Tuning a minibinder against an IclR family regulator

The target, an IclR family transcriptional regulator from Sphingomonadaceae, possibly shown only in part: MDGGSKTIERIEHILHALEGGSNEGLSAAEVAAATGFDKATAYRALISLSRIGILDRDQQTRKFRLGIYLFNLGAVVARRFSVLAHARQEMMAIARETGDTVFLSVRNKYDSVCIDCATGAYPIKAQTLTVGEAVPLGVSAGGVAMLATMPDDEVRHAIQFNAVEIGSFRSVRPEQVYEHVELARRDGYAHYAGHVVAGMGAVARAIRDSSGKGVAVISVTALLDRLNAQRVRFIDELLKTAVTEIERRALLLGNRLESLTGA

The starting binder, 75 residues in three helices: MREELLEEFYEAVRRFKEGRYEEFLEAYREFLERTLEKYRNLSEKAIRALLRNEAYKFFEDYFEEEREVKRARGR

Predicted complex (target, then binder):
Amino acid sequence: MDGGSKTIERIEHILHALEGGSNEGLSAAEVAAATGFDKATAYRALISLSRIGILDRDQQTRKFRLGIYLFNLGAVVARRFSVLAHARQEMMAIARETGDTVFLSVRNKYDSVCIDCATGAYPIKAQTLTVGEAVPLGVSAGGVAMLATMPDDEVRHAIQFNAVEIGSFRSVRPEQVYEHVELARRDGYAHYAGHVVAGMGAVARAIRDSSGKGVAVISVTALLDRLNAQRVRFIDELLKTAVTEIERRALLLGNRLESLTGA
Amino acid sequence: MREELLEEFYEAVRRFKEGRYEEFLEAYREFLERTLEKYRNLSEKAIRALLRNEAYKFFEDYFEEEREVKRARGR
Repeated sequence: MDGGSKTIERIEHILHALEGGSNEGLSAAEVAAATGFDKATAYRALISLSRIGILDRDQQTRKFRLGIYLFNLGAVVARRFSVLAHARQEMMAIARETGDTVFLSVRNKYDSVCIDCATGAYPIKAQTLTVGEAVPLGVSAGGVAMLATMPDDEVRHAIQFNAVEIGSFRSVRPEQVYEHVELARRDGYAHYAGHVVAGMGAVARAIRDSSGKGVAVISVTALLDRLNAQRVRFIDELLKTAVTEIERRALLLGNRLESLTGA
Repeated sequence: MREELLEEFYEAVRRFKEGRYEEFLEAYREFLERTLEKYRNLSEKAIRALLRNEAYKFFEDYFEEEREVKRARGR
């Protein structure tokens, strides 16, 4: 095999090992064990990645961890989200009105990726996602809301690709995802109860580009005991208002919401 | 553990019986066998993440072939 392809694969393996590790990082020996590389190969790669800022090394423990340059790169990526003008303002309003946790996510390939969160005043927080976390389309209410805006063949592709992840959640069977998508198409919002985290539910609406395709999603997550049918309708009215305002402002400002989706 | 992962991934896709043909399923099984062998020394968590990245390319190639066939029929 070509050596250049293997170099990129080594970097990929190292990044995955460090992504899964503790905040303290991993020693060169621990990285070698996690990746299967010999210690000298692992050490040289770790030093090279540290030199360019992708990793850094803790002064006390001498362990390698993900470097702060990645945060700067993430900030550059986050500038693309500015096309969702005033979305945070709308999220904060929903969090105030409901007391619950509000998430904003964007599509990336066959995932939704959380890009923002606003928490309400209710003492028990439904912290089901962190910023940067990806959820396979079809697993969450937000993903189903997004799929509901897509043609049938794209829905099938996403469900086929995510079949393993969908099947790993006991409350959501892969075959049922099509039914949830059809309900969301009819209702304009998606509602899941107890599927991702036991005892939690979510209500979500997609934010659509000019072609009508969902490129982002706004979700409210709360304890299941707080999500009777009447409250679900209340939350959806707030979501509908917020989505309408976000889409209206994007149109008025000439923002291209389709720029949120990767190719 | 590798054989169990293979069956988990294969059966999840096979159970979605929409538009599936035996030729696609055979290619997918071969893809799983090659990819799980490539990553045989990694933890299950790492294998799942890396397999998902590899699967993206496999599925996108198949989906693009479907689109090309669909466009040709539309002429």

The site is mostly helical. One side includes the target's E9, E12, H13, H16 and T35. The other runs along the target's D153 to E165, beside its K109, Y110 and D111. Every structure and outcome here is computed from models of the complex, not measured. Each step makes substitutions in the binder and is compared with the best design so far, called the reference.

Is F9→W/Y39→H likely to make the binder stickier toward the target?

Result: No, likely much less sticky. In the reference, F9 on helix 1 rests against the target's V164, and Y39 on helix 2 against the target's H13. With a larger ring at one position and a smaller, more polar ring at the other, the model finds no reliable binding mode. This step alone cannot apportion the blame.

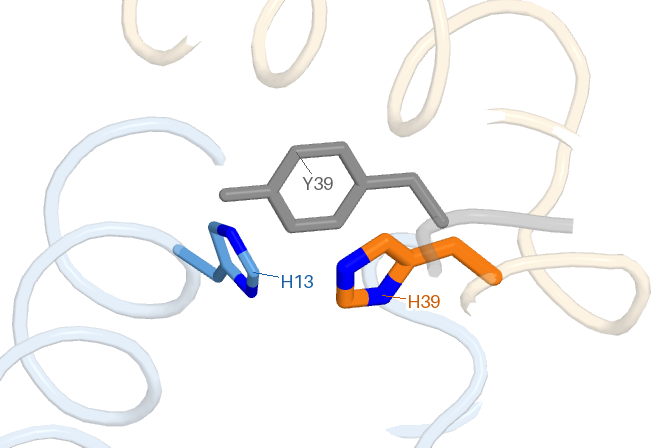
Y39→H beside the target's H13, with the old side chain in gray, the new one in orange and target residues in blue. Here and below, any dashes link polar atoms that lie close in one sampled model; some don't hold up in repeat predictions, and the text doesn't count them.

Should F9→W alone be considered a gain-of-binding variant?

Result: No, it is predicted to lose binding. Tryptophan still meets the target's V164, so the contacts leave the loss unexplained. The drop is milder than before, suggesting that Y39→H added harm of its own.

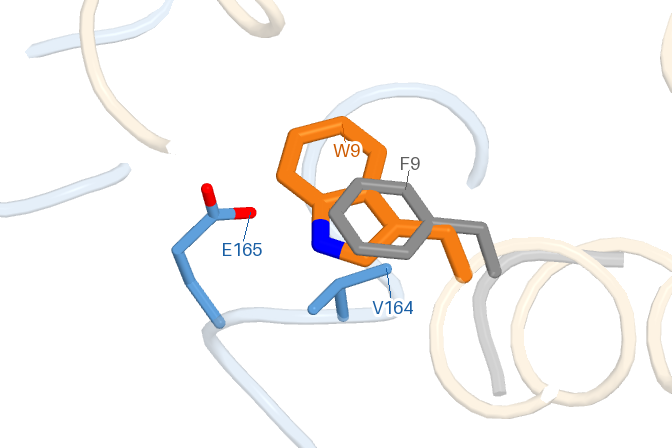
F9→W near the target's V164 and E165.

Would swapping the reference for E18→L/Y56→Q improve our hit against the target?

Result: No, a large predicted setback. E18 on helix 1 lies against the target's R156, while Y56 on helix 3 sits among the target's K109, Y110 and F161. The variant gives up both an acid beside an arginine and a ring among rings, and cannot be placed with confidence. Either change could be responsible.

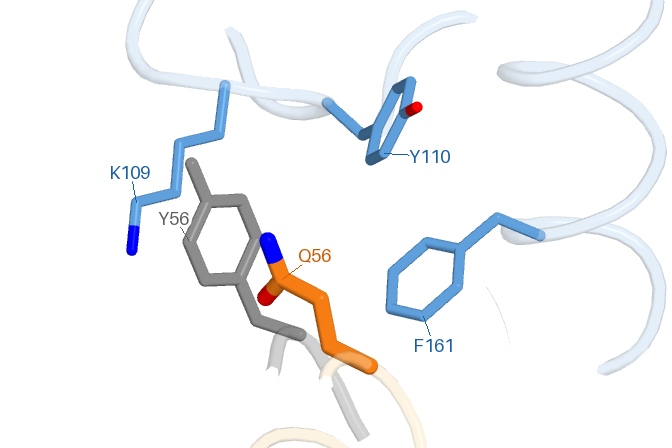
Y56→Q among the target's K109, Y110 and F161.

Is E66→L likely to make the binder stickier?

Result: No, likely far less sticky. E66 on helix 3 forms a salt bridge with the target's R156 and a hydrogen bond to its H157. Leucine can make neither, and no dependable pose remains, so this spot probably needs a polar, preferably acidic, partner.

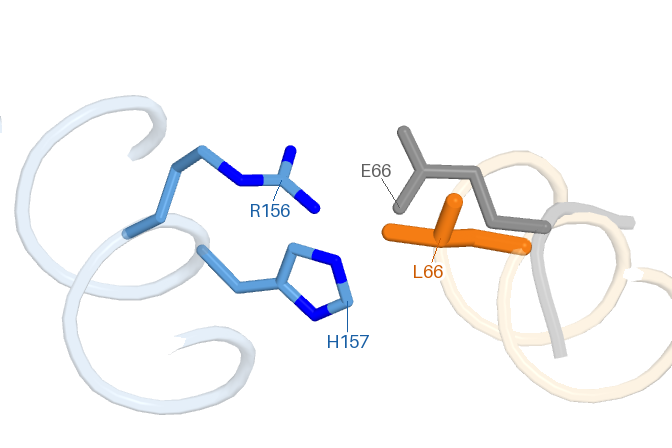
E66→L, overlaid on the reference pose, by the target's R156 and H157.

Should R15→M/R52→T count as a gain-of-binding variant?

Result: No, it is expected to lose binding heavily. R15 on helix 1 has no lasting contact with the target. R52 on helix 3 pairs with the target's D111 and E165, hydrogen bonds to its N162 and leans on its F161. Short, neutral threonine could hardly replace that network, making it the likelier reason the pose becomes uncertain, although the substitutions are not tested apart.

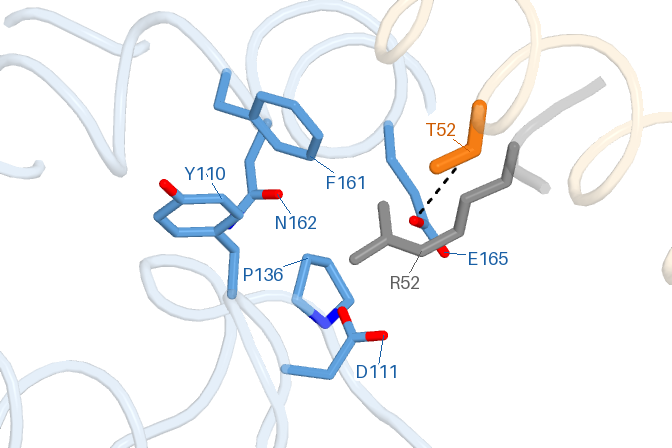
R52→T near the target's D111, F161, N162 and E165.

Would trading the reference for Y56→F improve our hit?

Result: No, a predicted setback. Phenylalanine keeps tyrosine's contacts with the target's K109, Y110 and F161, but the binder shifts. Its F9 and A12 leave the target's V164 region, while its Y28, S43 and A49 pick up the target's V164, A34 and H16 respectively. Only a hydroxyl is removed, so that group may help seat the binder.

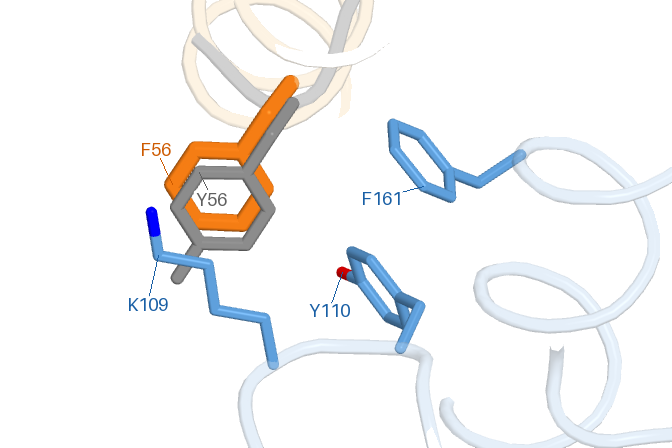
Y56→F among the target's K109, Y110 and F161.

Is A55→F/Y56→M likely to make the binder stickier?

Result: No, likely less sticky. On helix 3, A55 only grazes the target's F161, whereas F55 packs against it. M56 retains tyrosine's neighbors, yet the binder again shifts, drawing its F9 and A12 away from the target. The extra packing does not yield a net gain, and the separate effect of A55→F is unknown.

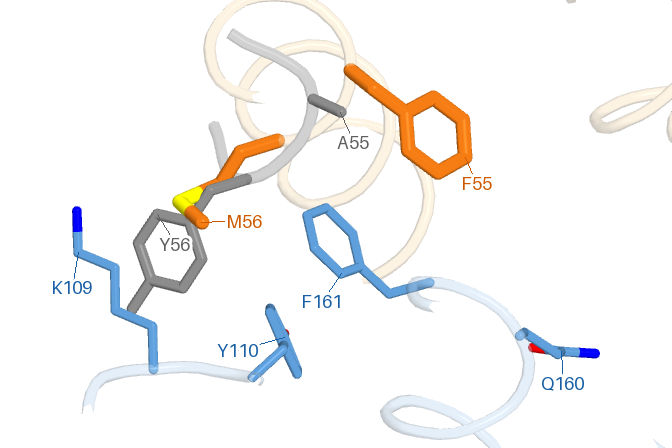
A55→F/Y56→M near the target's K109, Y110, Q160 and F161.

Should R20→E be considered a gain-of-binding variant?

Result: No, the predicted loss is large. R20, in the loop after helix 1, makes no persistent target contact, yet reversing its charge leaves no credible pose. The contacts do not explain this, though an effect on the binder's own fold or overall charge is possible.

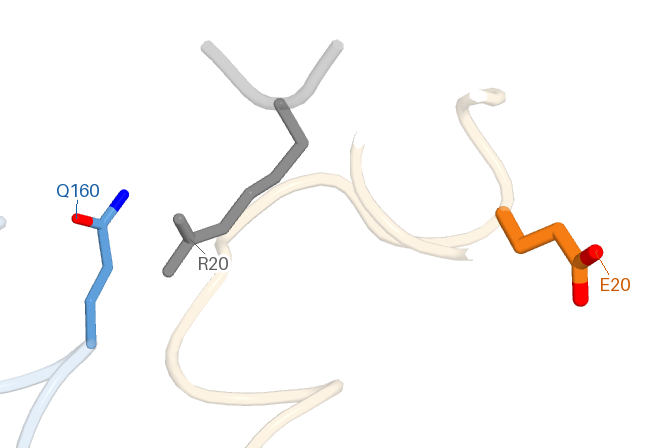
R20→E, overlaid on the reference pose, with the target's Q160.

Would replacing the reference with Y56→V improve our hit?

Result: No, a major computed setback, with no trustworthy pose. Valine is probably too short to span the target's K109, Y110 and F161 as tyrosine does, and its branched shape suits helices poorly. Across the variants at binder position 56, large nonpolar side chains preserve these contacts, but no variant matches the design with tyrosine.

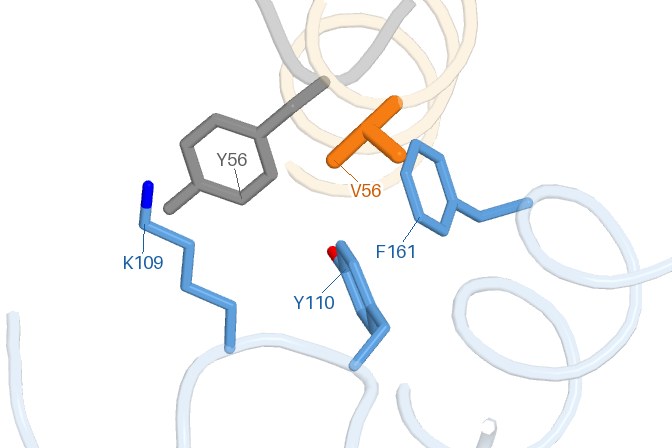
Y56→V, overlaid on the reference pose, by the target's K109, Y110 and F161.

Is A46→Y likely to make the binder stickier?

Result: Yes, likely stickier. A46 on helix 3 has no regular target contact, whereas tyrosine reaches the target's H13 and H16, plausibly because their rings offer it a broad surface. The pose also moves. The binder's R2 gains a salt bridge with the target's E9 and its L25 meets the target's A163, while its F9 and A12 lose their contacts around the target's V164. Those contacts therefore seem dispensable. This variant becomes the reference.

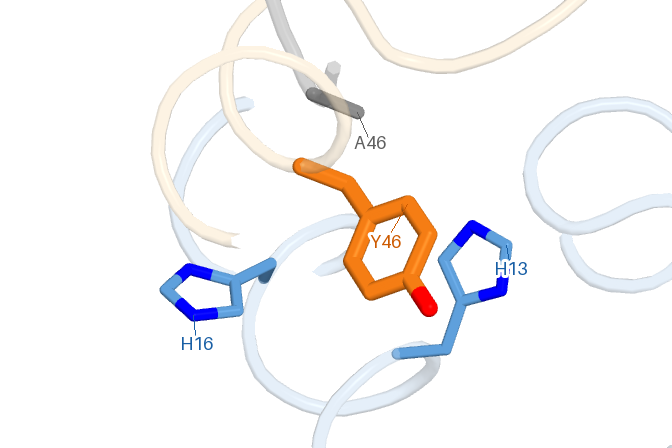
A46→Y beside the target's H13 and H16.

Should E60→A be considered a gain-of-binding variant?

Result: No, it loses binding in the model. E60 on helix 3 both packs against the target's Y110 and hydrogen bonds to it. Alanine does neither, and a new contact between the binder's S43 and the target's A17 apparently fails to compensate.

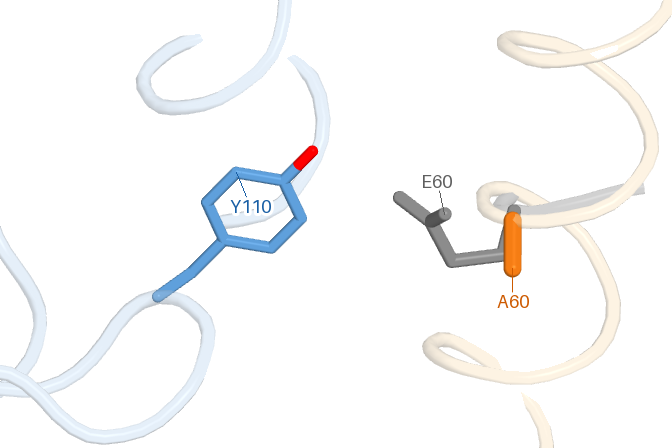
E60→A beside the target's Y110.

Would swapping the reference for F24→Y/L50→I improve our hit?

Result: Yes, a predicted improvement. On helix 2, F24 has no stable target contact, and Y24 just brushes the target's Q160 and V164. Position 50 on helix 3 makes no steady contact in this pose with either side chain, and the binder's L25 loses the target's A163. These small changes do not explain the gain or show which substitution supplies it. Both are carried forward.

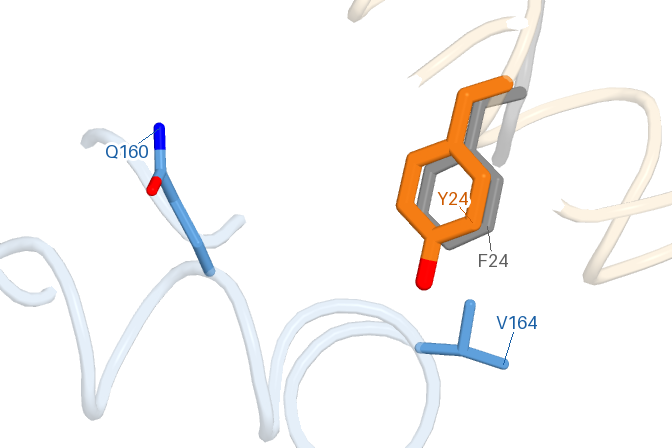
F24→Y near the target's Q160 and V164.

Is F59→Y likely to make the binder stickier?

Result: No, likely much less sticky. F59 on helix 3 packs against the target's F161, and adding a hydroxyl leaves the model without a convincing complex. The space may be too tight or too nonpolar for it. Compare binder position 56, where removing the same group is unfavorable.

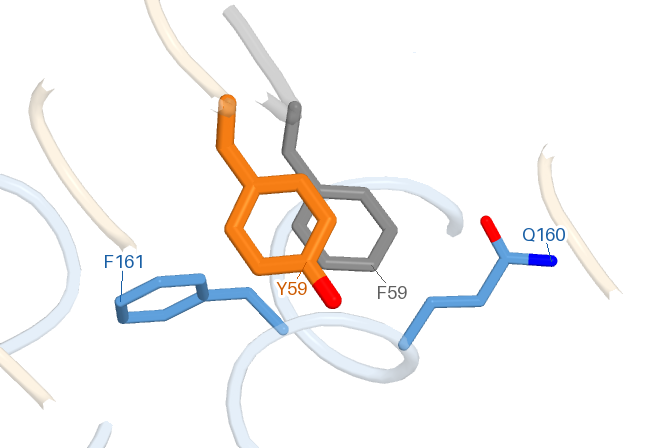
F59→Y near the target's Q160 and F161.

Should L6→F/Y21→F count as a gain-of-binding variant?

Result: Yes, it is predicted to gain binding. Position 6 on helix 1 has no sustained target contact before or after. On helix 2, Y21 lies against the target's Q160, while F21 also reaches its A163, and the binder's L25 regains A163. A less polar ring may settle better on this small hydrophobic patch, though L6→F could contribute through the fold. Both join the reference.

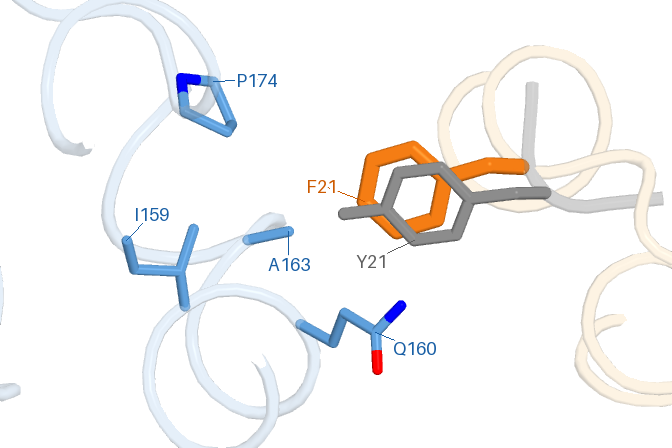
Y21→F near the target's I159, Q160, A163 and P174.

Would trading the reference for R2→F/F63→W improve our hit?

Result: No, an expected setback. R2 on helix 1 forms salt bridges with the target's E9 and E12, which phenylalanine abandons. On helix 3, W63 keeps F63's contacts with the target's Y110 and H157 and adds its F161. However, the binder's K45, E66 and K70 lose contacts with the target's E19, H157 and D153 respectively. Lost polar interactions may outweigh the extra packing, but neither substitution is isolated.

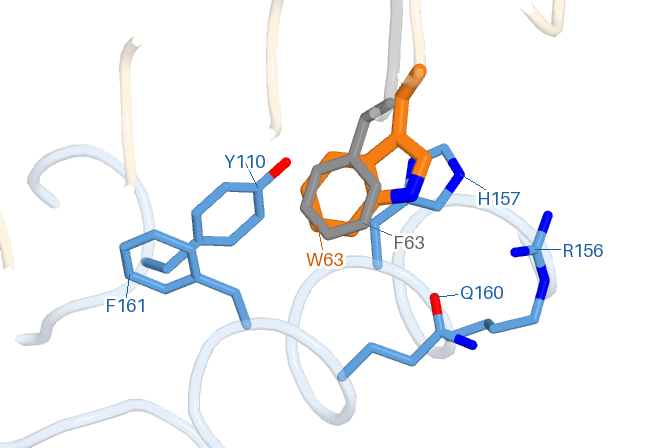
F63→W near the target's Y110, R156, H157, Q160 and F161.

The best design overall carries L6→F/Y21→F/F24→Y/A46→Y/L50→I and is predicted to bind far better than the start, with a confidently modelled interface.

Its sequence: MREELFEEFYEAVRRFKEGRFEEYLEAYREFLERTLEKYRNLSEKYIRAILRNEAYKFFEDYFEEEREVKRARGR

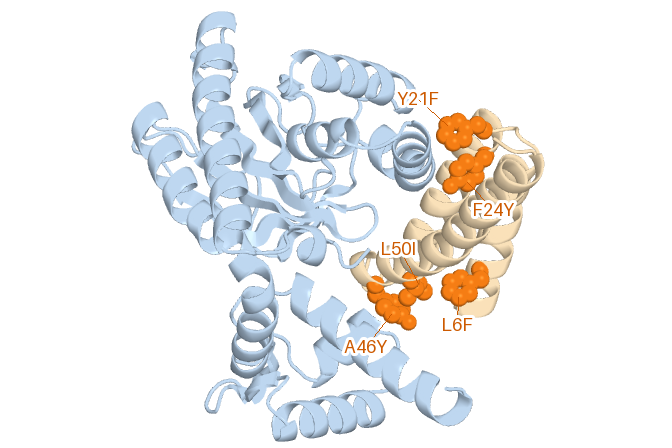
The final complex, with the target in pale blue, the binder in pale orange and the side chains that differ from the start as orange spheres.

The predictions favor a binder whose helix 3 covers the target's Y110 and F161 with aromatic side chains: tyrosine at 56, phenylalanine at 59 and, less certainly, phenylalanine at 63. They also favor tyrosine at binder position 46 against the target's H13 and H16. On helix 2, the binder's F21, L25 and Y28 cover the target's Q160, A163 and V164, although none is tested alone.

Around this packing, the models favor complementary polar groups: the binder's E66 for the target's R156 and H157, and its E60 for the target's Y110. With less direct evidence, they support the binder's R52 between the target's D111 and E165, and its R2 by the target's E9 and E12. They argue against replacing these with short or nonpolar residues, shrinking binder position 56, adding a hydroxyl at 59 or reversing the charge at 20.